The target is an Immunity protein 63 domain-containing protein from the Chryseobacterium group.

Target sequence: MSRNQKKFHEIKDFLIEKLGEKIKYSRDEDETEYLEIKNSNFWISNTFGELVVGYGFNHTHFSEEFNNLNDGIFQVFALLTNRIKTTNYIKGNKIFKTSVEIEYSISNSVIIGTSSIILYPFWKKTQIEINYAERILDLKEIEYKVNTVLETDFTEYSKIKTESNHLRIK

Starting binder sequence: SIPVRIKKRGDVEVGAKVEEDEDTITLLVKIFIKDIEYNFNFKFNKSKDYLNILKIKGYYVFIEYLYDKIYIMVRRA

The predicted pose of the binder on its target:
């Protein structure tokens, strides 16, 4: 079992234990696993043997192959323990662009993804819709387990990631 | 050659053809749903990441370029 799969299952088992009936877990025909939280845009899957972490239409692929698996584990818990801002860009009645932002604090937030939905009425006026989702879990209550799964200190990891976002272009 | 990873769902068939230049990738996608063929053409700059979404007949089709790979993922709408 790859480390990608081990971490997916560690996260799955933890979330099922913590959230119980709020979890929607499923497998498809090729044994790809999906975990969703009811009344939330949060989801994860192990598609292609990766850790795929999503929020609504936005998602990122994490894998030991890409040397970013720990970033994926971090993002799972960052999405669950923080307020999430979704910005939808609408022409007519159709979303054509959407972005997801983790709000760590009033002055510290990070856009984690932007998705384009193509085939839209580009000639129409753009409207913007902003939605907030409150955190699902309290980091202080689960921090020990989060650190165990991440295999390092989440708070220190968070500082490094938010400070280094501007240096990712190398 | 550029790897293509395809995750199908339901009765959706997906075909992909990749043409590669020095700086760009041209992706031709054929999507078959209930014997209807849909054709799309995407052009990716190799220096950028892309996540494009199509909505076709009750499915979302994600067409992505990142990590020097093409992902095509089908989900129910």
């Amino acid at each position: 079992m790859s480390r990608n799969q081990k971490k997916f299952h560690e996260i799955k088992d933890f979330l099922i234990e913590k959230l119980g009936e709020k979890i929607k877990y499923s497998r498809d025909e090729d044994e790809t696993e999906y975990l969703e939280i009811k009344n939330s845009n949060f989801w994860i899957s192990n598609t292609f043997g990766e850790l795929v972490v999503g929020y609504g239409f936005n998602h990122t692929h994490f894998s030991e192959e890409f040397n970013n698996l720990n970033d994926g584990i971090f993002q799972v818990f960052a999405l669950l323990t923080n307020r999430i801002k979704t910005t939808n860009y609408i022409k007519g009645n159709k979303i054509f662009k959407t972005s997801v932002e983790i709000e760590y604090s009033i002055s510290n937030s990070v856009i984690i993804g932007t998705s384009s939905i193509i085939l839209y009425p580009f000639w129409k006026k753009t409207q913007i819709e902003i939605n907030y989702a409150e955190r699902i879990l309290d980091l202080k209550e689960i921090e020990y387990k989060v650190n165990t799964v991440l295999e390092t200190d989440f708070t220190e990891y968070s500082k490094i990631k938010t400070e280094s976002n501007h240096l990712r272009i190398k | 050659s550029i790897p293509v990873r395809i995750k199908k769902r339901g009765d959706v068939e997906v075909g992909a053809k990749v043409e590669e230049d020095e700086d760009t990738i041209t992706l031709l996608v054929k999507i078959f749903i209930k014997d209807i063929e849909y054709n799309f053409n995407f052009k990716f700059n190799k220096s950028k990441d892309y996540l494009n979404i199509l909505k076709i007949k009750g499915y979302y089709v994600f067409i992505e370029y990142l990590y020097d790979k093409i992902y095509i993922m089908v989900r129910r709408a």

All structures and binding effects described here are inferred by computation, not observed in experiments.

Does F62→L in the binder damage predicted binding to the target? It does; binding is expected to suffer. F62 sits on the binder's sixth strand and rests against target F57 and H59, whereas leucine only grazes them. Small contacts come and go elsewhere, but the likeliest explanation is local: these target rings suit a broad aromatic partner, and leucine offers less reach and no flat face. The starting design remains the incumbent, the best so far.

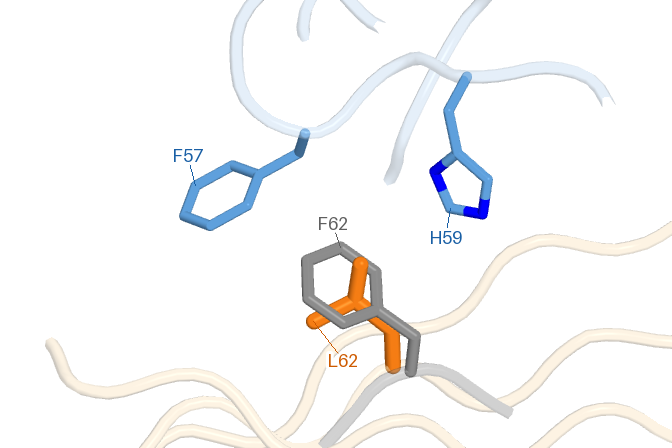
Binder F62→L beside target F57 and H59, with the old side chain in gray, the new one in orange and target residues in blue. These views use one predicted model apiece and draw its polar contacts as dashes; the description keeps to bonds found in a majority of the models.

Which word fits the predicted binding of the R5→I variant, stronger or weaker? Weaker, and by a wide margin. R5, on the first strand, lies against target F48 and forms a salt bridge with target E50. With isoleucine, the binder cannot be placed reliably on the target, so there are no new contacts to read. Presumably a short hydrocarbon cannot replace a long side chain that both covers a ring and delivers a positive charge. R5 stays.

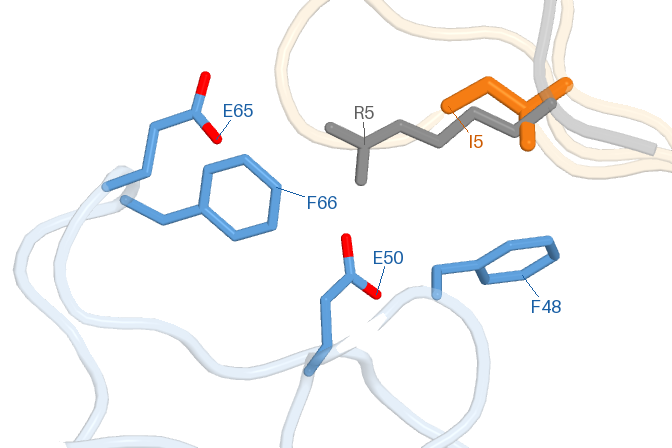
Binder R5→I, with target F48, E50, E65 and F66.

If F32→I were adopted, would it be worth keeping? Not especially; predicted binding barely changes. Neither residue at this third-strand position makes lasting contact with the target, which probably explains the indifference. The incumbent stands.

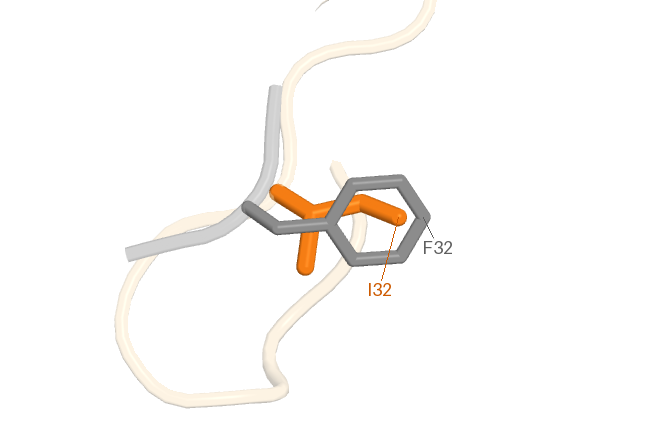
Binder F32→I, with no target residue near enough to be drawn.

Should we expect the Y67→N variant to bind worse than the incumbent? No, it should bind better. In the loop after the sixth strand, Y67 hydrogen-bonds to the backbone of target H61 and to target N68, and leans on target H61 and F66. Asparagine retains only the backbone bond and the F66 contact. Elsewhere, binder M73 gains contact with target H59 while binder L66 slips off H61. The contacts alone do not explain the gain, though a smaller polar residue may fit this loop more easily. Y67→N is carried forward.

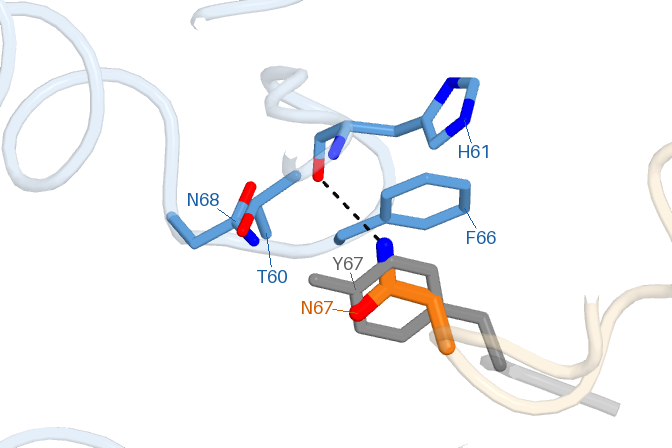
Binder Y67→N, with target T60, H61, F66 and N68.

Does L66→Q harm the modelled binding? It doesn't; binding improves. In the incumbent, this sixth-strand leucine only brushes target H59 and H61. Glutamine settles against H61 and hydrogen-bonds to its backbone. An accessible backbone group offers a bond that a hydrocarbon cannot make, and the flexible amide appears well placed to take it. The incumbent now carries L66→Q + Y67→N.

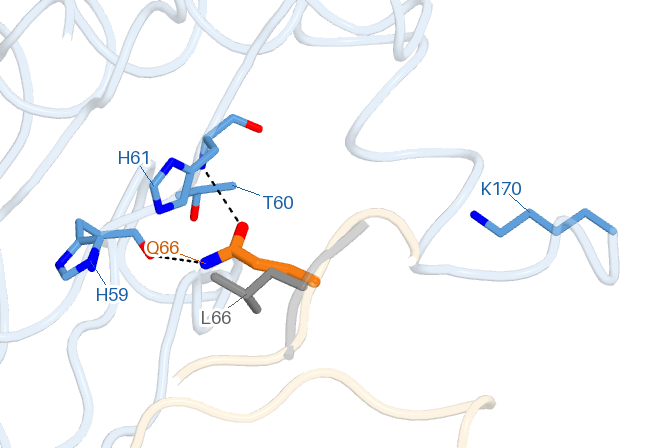
Binder L66→Q, with target H59, T60, H61 and K170.

Is the G10→K variant predicted to be stronger or weaker? Neither; it is about equal. The loop glycine has no consistent target contact. Lysine lies against target E29 and makes a backbone hydrogen bond to it, while neighboring binder R9 gains a salt bridge with the same glutamate. Such contacts may earn little on a flexible loop, where water competes for the charges. The mutation is set aside.

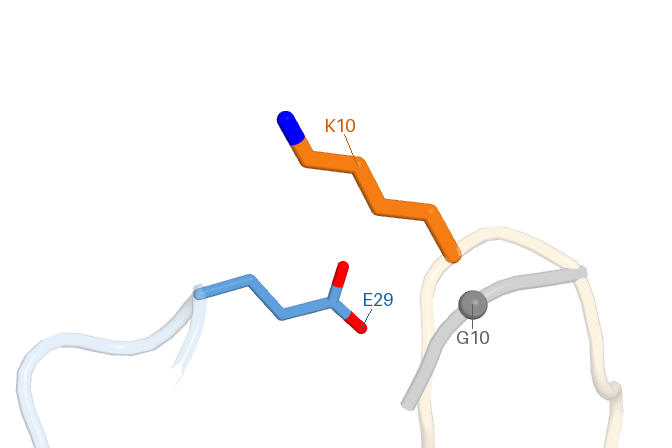
Binder G10→K near target E29, with the old binder overlaid on the new pose.

Would G10→K + T26→I be worth adopting? Not really; the computed binding is much the same. This time K10 scarcely reaches target E29, suggesting that its earlier contacts are loosely held. Position 26, on the third strand, engages the target as neither threonine nor isoleucine. Neither mutation is kept.

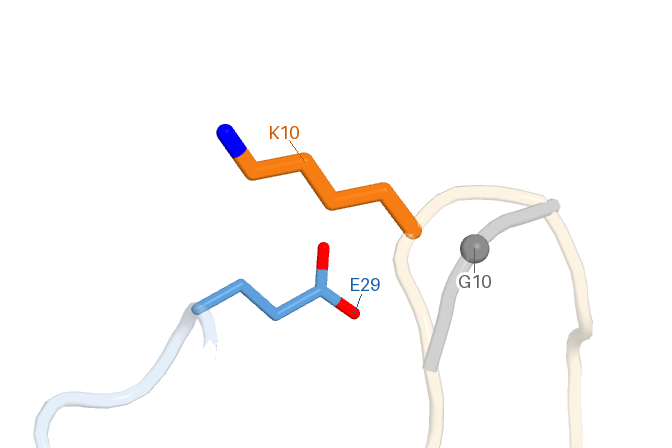
Binder G10→K near target E29 in the double variant, with the old binder overlaid on the new pose.

Should the F62→S variant bind worse than the incumbent? Yes, it is predicted to be far worse. Where phenylalanine covers target F57 and H59, serine loses F57 and only skims H59. Together with the milder penalty for leucine, this suggests that the patch needs a large nonpolar surface and suffers more as that surface shrinks. F62 is retained.

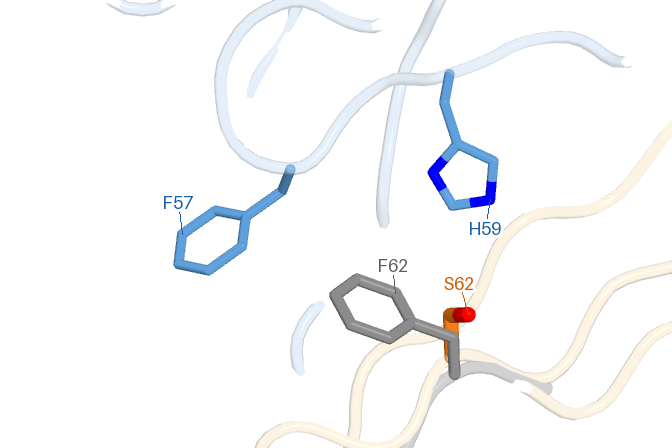
Binder F62→S, with target F57 and H59.

Does L28→Y damage binding in the prediction? It doesn't; binding holds steady. This is another third-strand position without persistent target contact, before or after the mutation, so the added ring and hydroxyl seem to have nothing on the target to act on. The incumbent is unchanged.

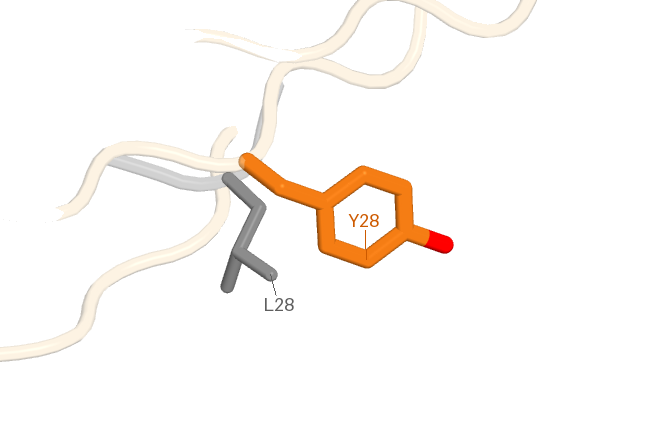
Binder L28→Y, with no target residue close enough to show.

Stronger or weaker: what is the prediction for I53→L + E64→R? Weaker. On the fifth strand, L53 preserves what isoleucine does, touching target F57 and I117 and pairing backbone to backbone with target S116 and I118. On the sixth, E64 rests on target H59 and hydrogen-bonds to H59 and H61, whereas arginine bonds only to the H59 backbone. Binder N67 also loses its bond to H61, and binder N52 shifts from I118 to S116. The charge reversal beside the histidines is the likelier culprit, but neither mutation is tested alone. Both are dropped.

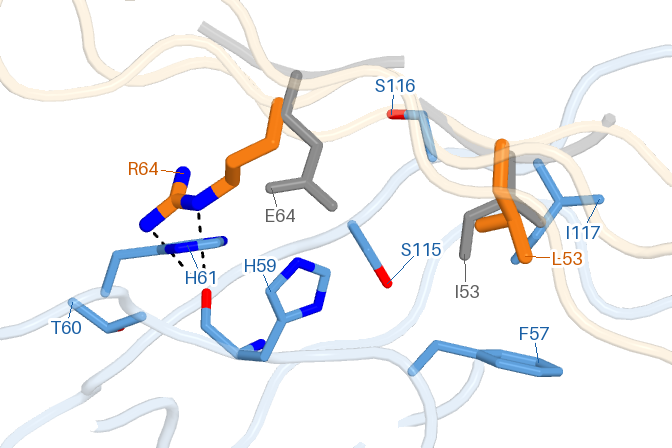
Binder I53→L + E64→R, with target F57, H59, T60, H61, S115, S116 and I117.

If we adopted L51→A, would it be worth keeping? No, predicted binding falls sharply. L51, on the fifth strand, nestles against target N58, H59 and S115 while its backbone pairs with target S116. Alanine keeps the pairing but gives up the side-chain contacts. Other contacts vanish too: binder K7 with target T32, R9 with D28, and N52 with I118. Backbone pairing is apparently insufficient without a side chain big enough to fill the space beside it. The incumbent holds.

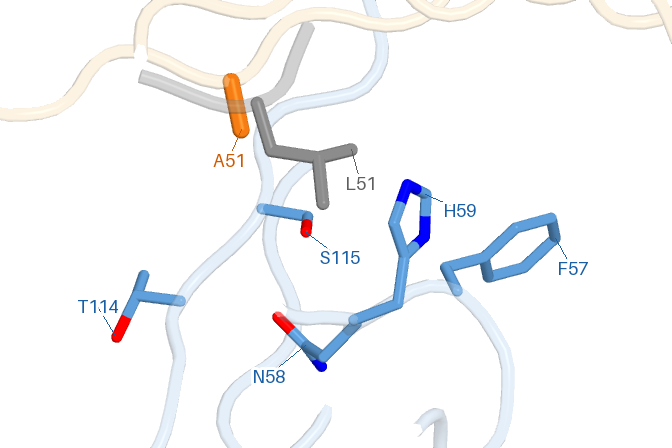
Binder L51→A, with target F57, N58, H59, T114 and S115.

Is the R75→V variant expected to bind worse than the incumbent? No, about the same. R75, on the seventh strand, has only a glancing contact with target W43, and valine has no regular partner, so there seems little to lose. Binder Q66 gains contact with target T60 and binder R76 a salt bridge with target E29, while binder K7 leaves target T32, with no clear net effect. The mutation is not taken up.

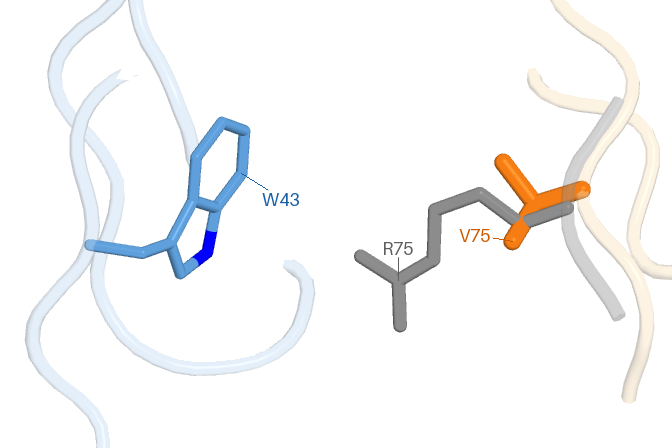
Binder R75→V, with target W43.

Does L54→F + Q66→H hurt predicted binding? It does, and severely. On the fifth strand, phenylalanine keeps leucine's contact with target I118 and adds L119. H66 still lies against target H61 but lacks glutamine's hydrogen bond to its backbone. Binder N67 loses its own bond to that backbone, and binder N52 and M73 lose contact with target I118 and H59, respectively. A rigid ring at 66 may disrupt the bonding around H61, although the added bulk at 54 could share the blame. Neither mutation goes forward.

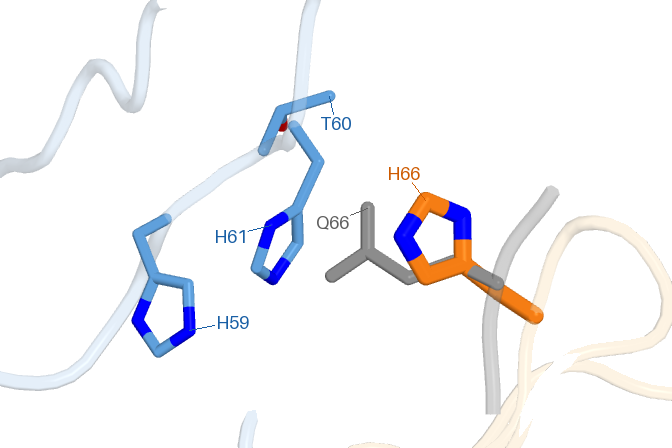
Binder Q66→H, with target H59, T60 and H61.

Which describes the modelled binding of L51→I + K69→R, stronger or weaker? Stronger. I51 keeps leucine's contacts with target N58, H59 and S115 and the backbone pairing with S116. On the seventh strand, R69 keeps lysine's salt bridge with target E65 and its contact with target F66. Unchanged partners leave the gain unexplained. Isoleucine's preference for strands or arginine's broader charged tip might help, but neither mutation can be credited separately. Both join the incumbent.

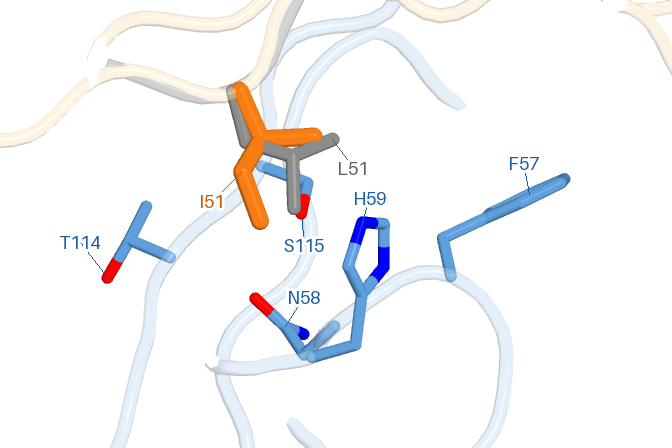
Binder L51→I, with target F57, N58, H59, T114 and S115.

Would R9→H be worth keeping? Not particularly; predicted binding hardly moves. The loop arginine makes only marginal contact with target D28. Histidine hydrogen-bonds to it, but binder K7 loses its hydrogen bond to target T32, so the changes may cancel. The incumbent stays.

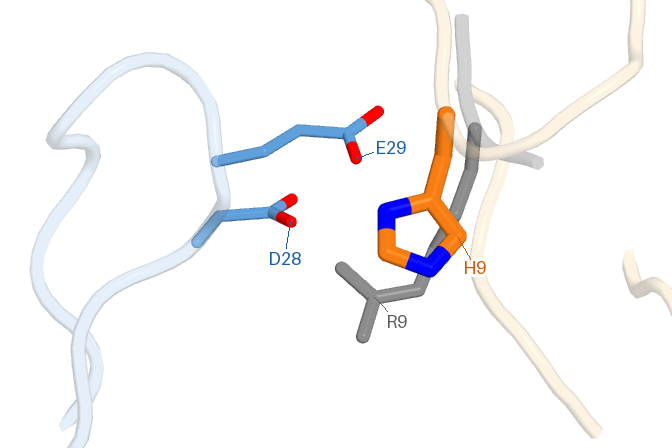
Binder R9→H, with target D28 and E29.

The best design overall carries L51→I + L66→Q + Y67→N + K69→R. It is predicted to bind far better than the start, and its interface is modelled with confidence.

Final binder sequence: SIPVRIKKRGDVEVGAKVEEDEDTITLLVKIFIKDIEYNFNFKFNKSKDYINILKIKGYYVFIEYQNDRIYIMVRRA

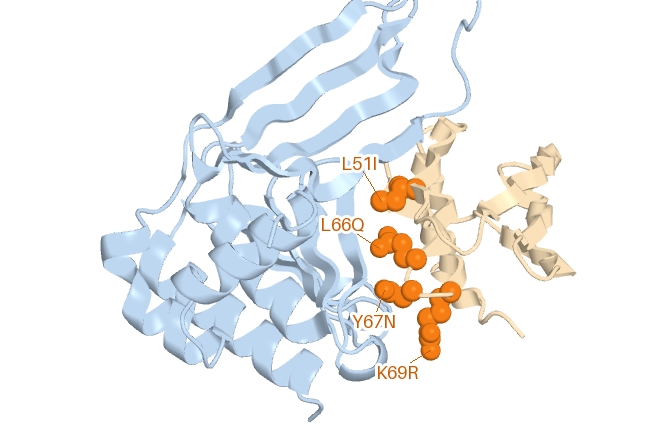
The final complex, with the target in pale blue, the binder in pale orange and the side chains that differ from the start as orange spheres.

What, then, does this target want from a binder? The predictions favor a strand whose backbone, at binder positions 51 and 53, pairs with target S116 and I118, backed by substantial nonpolar side chains. These include isoleucine or leucine at 51, aromatic F62 over target F57 and H59, and, in the best design, I53 and L54 against target I117 to L119. Around target H59 and H61 they favor hydrogen-bonding side chains: the amides Q66 and N67, which reach the target's backbone, and probably E64.

They also favor long, positive side chains where target acids lie beside aromatic rings. Binder R5 meets target E50, E65 and F48, and binder R69 meets E65 and F66. Binder K7, never varied, similarly meets D28, D30 and F48.

The predictions argue against shrinking binder positions 51 or 62, replacing R5 with a short hydrophobe, and the combinations I53→L + E64→R and L54→F + Q66→H. They show little reward for the changes tried at 9, 10, 26, 28, 32 and 75, even when those add a contact.